Researcher: The target is a GIY-YIG nuclease family protein, possibly just one domain of it, with this sequence: MDQRKKELIAAYKSRPLTAGVTVIRNSINGRYLLETPINPRGTQNRFAFSQNTDNCVYAKLQADWKAFGKDAFTFEILEEIEQKPEQTPEEFKSDLETLGALWAAKFDPALSY

The starting minibinder is: QDREIREIFQRAREELRRLARPSGISEEKADAKAEAFERIAERRLRGLSPESRIEDLAIFREELIAFFARQRRRRR

The two are predicted to dock like this:
Amino acid sequence: MDQRKKELIAAYKSRPLTAGVTVIRNSINGRYLLETPINPRGTQNRFAFSQNTDNCVYAKLQADWKAFGKDAFTFEILEEIEQKPEQTPEEFKSDLETLGALWAAKFDPALSY
Amino acid sequence: QDREIREIFQRAREELRRLARPSGISEEKADAKAEAFERIAERRLRGLSPESRIEDLAIFREELIAFFARQRRRRR
């Protein structure tokens, strides 16, 4: 493997991640789906695609999507965190899980999808 | 200010260790969660007054403990 390719792969592997906590809310019944994606912008695009095509790709939401319609649902990125250069993947995963726990504590678990 | 923040962090660590024992979770894993809480708290508290930091941090600690206590129940 040539040296330049090794350097590019190492730089790509070392680039910081920006993860976060996202929520999809059903405005009619107050239920929600809380997630901690590694790529919340990608999750935002996935939700937008489901809504624009009226094709719910979220199995947990499909019954209520049919019953209440696509427009009952909203998407929000609640908070983002960036991986620091010195953080291992394990430490960053722990930070993300803890951030998700802090957000989950603010929601009624009975209303979770 | 700094002493009160350190006390809140220490209490969070103690509570997470206490919750970990009956669940079979190691103290090392509980301490990792406490350290993650500290990093998140520091990030959120930037720019706040010292008084606001104490109040918000105490709330964050209670929310964290409540969530992990509920998650332990869900494993049953």

Modeller: All structures and outcomes here are computed rather than measured, with each change in binding judged by how a structure prediction model scores that variant's interface.

Researcher: What does R74E do, in the binder's third helix?

Modeller: It scores about level with the starting design, which remains the running best. Arg74 only grazes the target's Pro109, and Glu74 has no consistent partner. This position seems too peripheral for a charge reversal to matter.

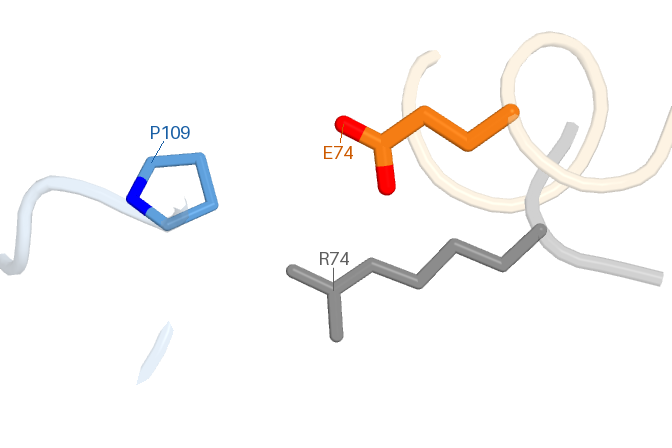
R74E beside the target's Pro109, with the old side chain gray, the new one orange and target residues blue. Each close-up shows one of several predicted models, with close polar atoms joined by dashes; the text counts only contacts that most of the models share.

Researcher: And R44L, in the second helix?

Modeller: That scores below the running best. Arg44 lies against the target's Glu79, on a strand, and forms a salt bridge with it. With leucine, the model cannot place the binder reliably. Losing the charge pair is a plausible cause.

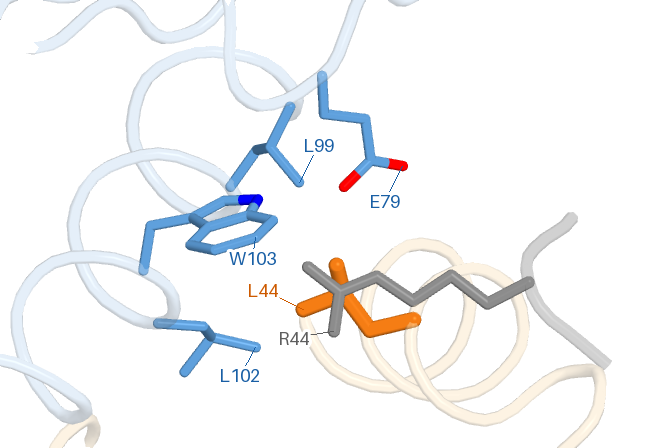
R44L with the target's Glu79, Leu99, Leu102 and Trp103.

Researcher: What about a negative charge there, R44E?

Modeller: It also falls below the running best, with no dependable binding arrangement. In the earlier pose, Glu44 would face the target's Glu79, probably turning attraction into repulsion.

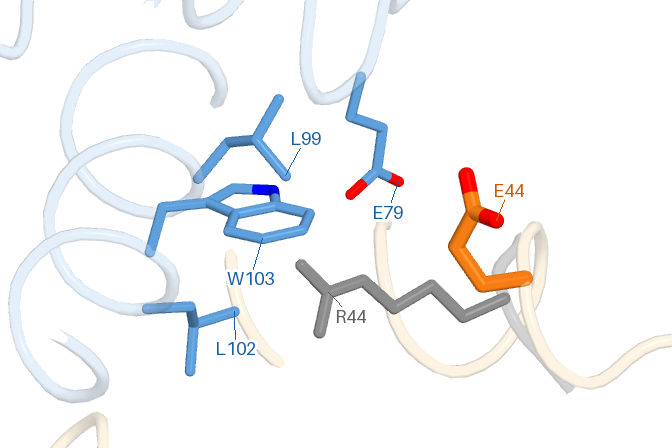
R44E laid onto the earlier design's pose, with the target's Glu79, Leu99, Leu102 and Trp103.

Researcher: How does A36H fare, further back along that helix?

Modeller: The variant scores below the running best. Ala36 nestles against Asp95 and Thr98 on a target helix, whereas with histidine the binder's position is uncertain. I infer that a ring is too bulky where the helices come so close.

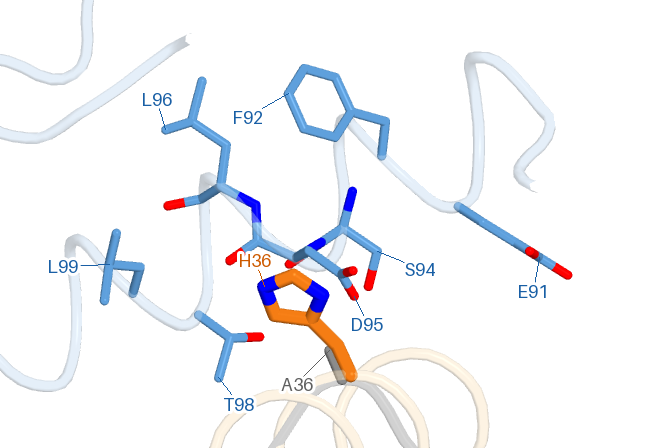
A36H laid onto the earlier design's pose, with target residues including Ser94, Asp95 and Thr98.

Researcher: And A36E at the same spot?

Modeller: Again the score is below the running best, and the docking is unreliable. Glutamate would bring a negative charge near the target's Asp95, though its size alone could be the trouble, as with histidine.

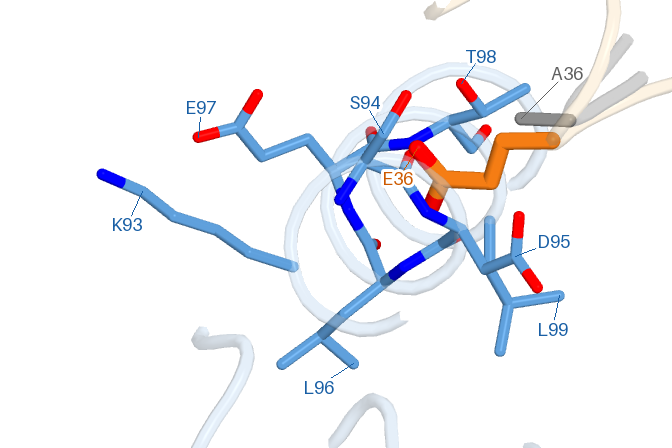
A36E laid onto the earlier design's pose, with target residues including Ser94, Asp95 and Thr98.

Researcher: What happens with R39F and F68L together?

Modeller: The pair scores below the running best. In the second helix, Arg39 rests on the target's Asp95 and forms a salt bridge with it, while Phe68 in the third has no regular target contact. The variant gives no trustworthy pose. I suspect the lost bridge, but F68L could affect the binder's own packing, and neither change appears alone.

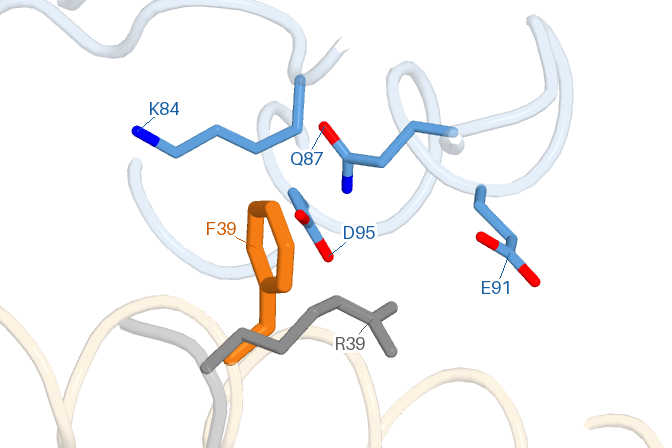
R39F laid onto the earlier design's pose, with the target's Lys84, Gln87, Glu91 and Asp95.

Researcher: What does E63D do in the third helix?

Modeller: It scores above the running best and is carried forward. Glu63 contacts the target's Ala105 and Lys106, forming a salt bridge with the lysine. Aspartate, one carbon shorter, keeps only the Ala105 contact. A shorter side chain may fit more comfortably, but the contacts do not explain the gain.

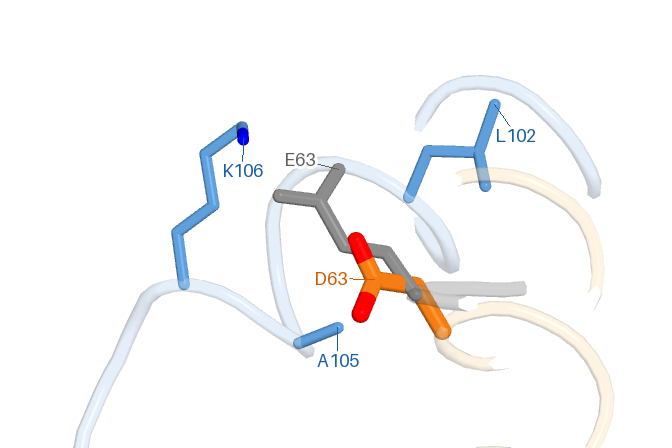
E63D with the target's Leu102, Ala105 and Lys106.

Researcher: With Asp63 in place, how about R44I?

Modeller: This one lands far below the running best. Arg44 still pairs with the target's Glu79, and with isoleucine the model finds no convincing placement. Like leucine and glutamate, it removes the positive charge, which looks like the common cause.

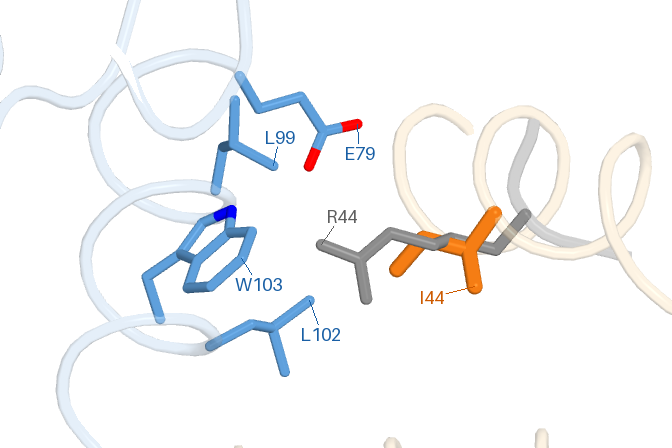
R44I with the target's Glu79, Leu99, Leu102 and Trp103.

Researcher: What about A36I combined with L64K?

Modeller: Together they score far below the running best. Ala36 touches the target's Thr98, and Leu64 in the third helix leans on its Leu102. The variant's pose is uncertain. Isoleucine may crowd the first site, and lysine would put a charge into a hydrophobic contact at the second, so either could be responsible.

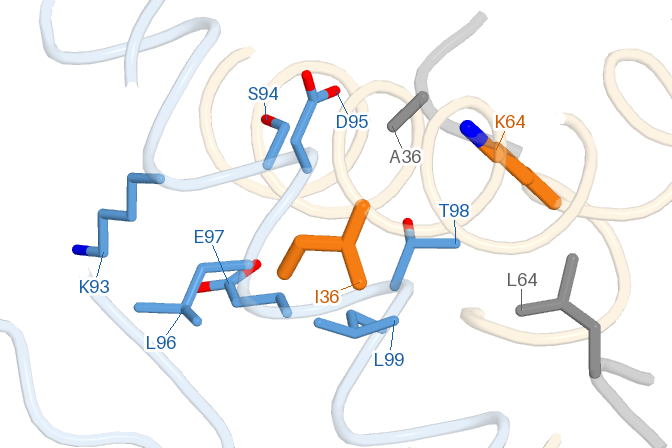
A36I and L64K laid onto the earlier design's pose, with target residues including Asp95, Thr98 and Leu99.

Researcher: And I40F, in the second helix?

Modeller: Its score is far below the running best. Ile40 fits among the target's Asp95, Thr98 and Leu99, and with phenylalanine the binder has no well-defined position. Both residues are hydrophobic, so the likely problem is the ring's size and shape.

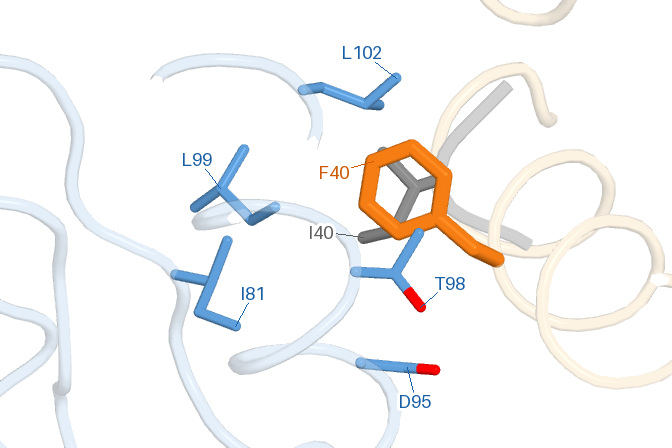
I40F with the target's Ile81, Asp95, Thr98, Leu99 and Leu102.

Researcher: How does R44K compare?

Modeller: It scores above the running best and takes its place. Lys44 keeps the salt bridge to the target's Glu79 and also meets Leu102. Elsewhere, the binder's Phe37 gains contact with Thr98 and its Phe60 with Leu102, while Leu64 loses Leu102. My reading is that lysine preserves the needed charge, and its slimmer tip lets the helices settle differently.

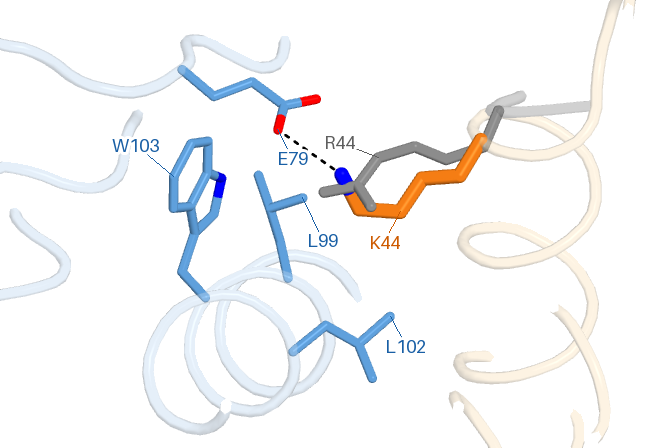
R44K with the target's Glu79, Leu99, Leu102 and Trp103.

Researcher: From there, what do R43N and K44I do?

Modeller: They put the score far below the running best, leaving no reliable pose. Arg43 forms a salt bridge with the target's Glu79 and a hydrogen bond to the backbone of Glu80, while Lys44 contacts Glu79 and Leu102. Neither replacement can supply a positive charge. Isoleucine at 44 already scores poorly without R43N, so the asparagine's share is unknown.

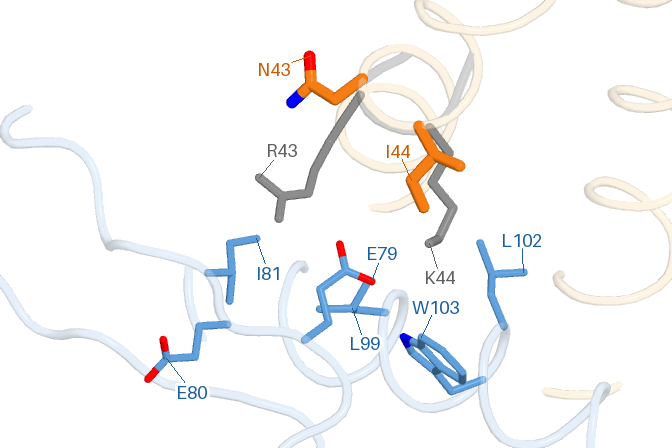
R43N and K44I laid onto the earlier design's pose, with target residues including Glu79, Glu80 and Leu102.

Researcher: What about A32K in the second helix with F60L in the third?

Modeller: That variant scores above the running best, and both changes are kept. Ala32 has no lasting target contact, and Lys32 just brushes the target's Ser94. Leu60 sits against Leu102, as Phe60 does. The binder's Leu64 regains Leu102 as Lys44 loses it, and Asp63 forms a salt bridge with Lys106. The smaller leucine may let the third helix seat better, but the credit cannot be divided between the changes.

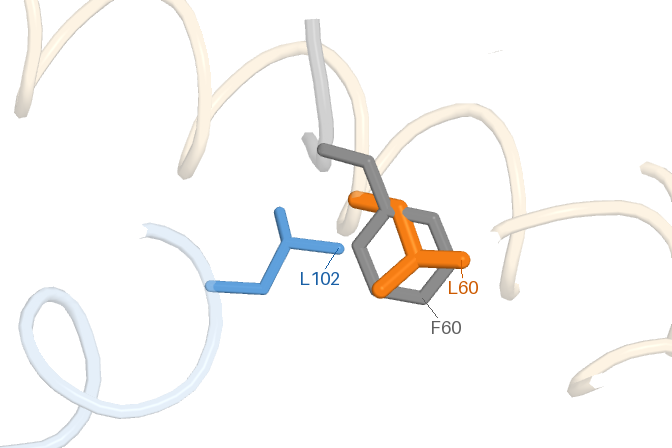
F60L with the target's Leu102.

Researcher: How does I40L do on that background?

Modeller: It comes in below the running best. Leu40 touches the same target residues as Ile40, namely Asp95, Thr98 and Leu99, and the binder's Ala36 even gains Asp95 and Thr98. These contacts do not account for the drop. Taken with I40F, it suggests that isoleucine's particular branching suits this site.

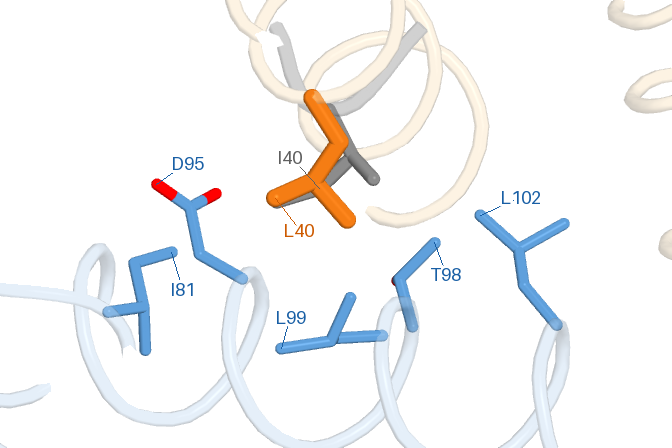
I40L with the target's Ile81, Asp95, Thr98, Leu99 and Leu102.

Researcher: And K33I in the second helix with F67Y in the third?

Modeller: The score is essentially unchanged, so the running best stays. Lysine and isoleucine at 33 both skim the target's Thr98, and either ring at 67 lies over Ala101 and Ala104. The binder's Lys29 gains a salt bridge to Glu97, Ala36 meets Thr98 and Phe37 meets Leu102, yet these additions bring no predicted benefit.

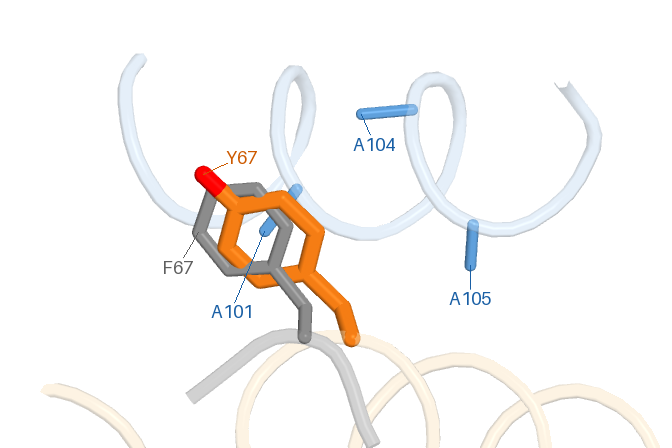
F67Y with the target's Ala101, Ala104 and Ala105.

Researcher: What does F67Y do alone?

Modeller: It roughly ties with the running best and is not kept. Tyr67 covers the target's Ala101 and Ala104 just as Phe67 does. The ring presumably provides the contact, with the hydroxyl making little difference, and K33I looks close to neutral too.

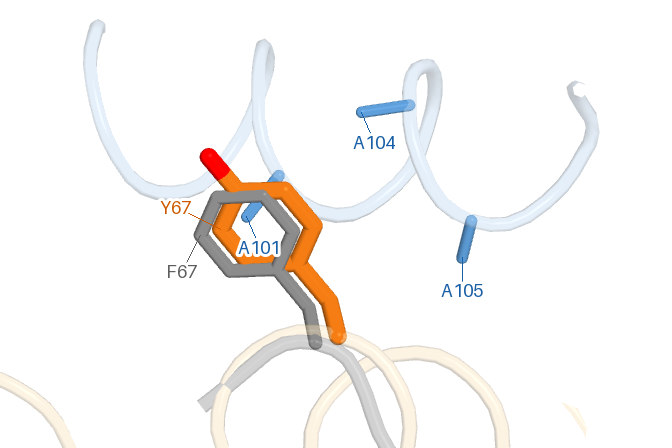
F67Y with the target's Ala101, Ala104 and Ala105.

Researcher: Which design is best overall?

Modeller: The one carrying A32K, R44K, F60L and E63D. It scores far above the start, and its predicted interface is confident: QDREIREIFQRAREELRRLARPSGISEEKADKKAEAFERIAERKLRGLSPESRIEDLAILREDLIAFFARQRRRRR

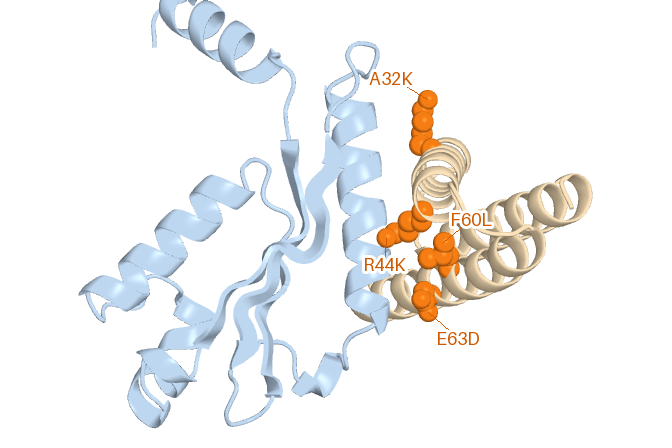
The whole final complex, with the target pale blue, the binder pale orange and side chains that differ from the start as orange spheres.

Researcher: So what does this target want from a binder?

Modeller: The predictions favor positive charges facing its acidic residues, alongside closely fitted hydrophobic side chains. In the binder's second helix, Arg39 pairs with the target's Asp95, and Arg43 and Lys44 with Glu79, while Arg43 also bonds to the Glu80 backbone. The evidence is strongest at 44, where lysine scores best. Position 40 favors isoleucine against Asp95, Thr98 and Leu99, and position 36, now beside Ser94, favors a small alanine.

In the third helix, the favored design has leucines at 60 and 64 against the target's Leu102, and a short acid at 63 by Ala105 and Lys106. Either phenylalanine or tyrosine serves at 67, over Ala101 and Ala104, and Arg70 rests against Pro109.

The predictions argue against hydrophobic or acidic residues at 44, larger side chains at 36, and leucine or phenylalanine at 40. Removing the charge at 39 or 43, or adding one at 64, also looks risky, though those changes appear only in pairs.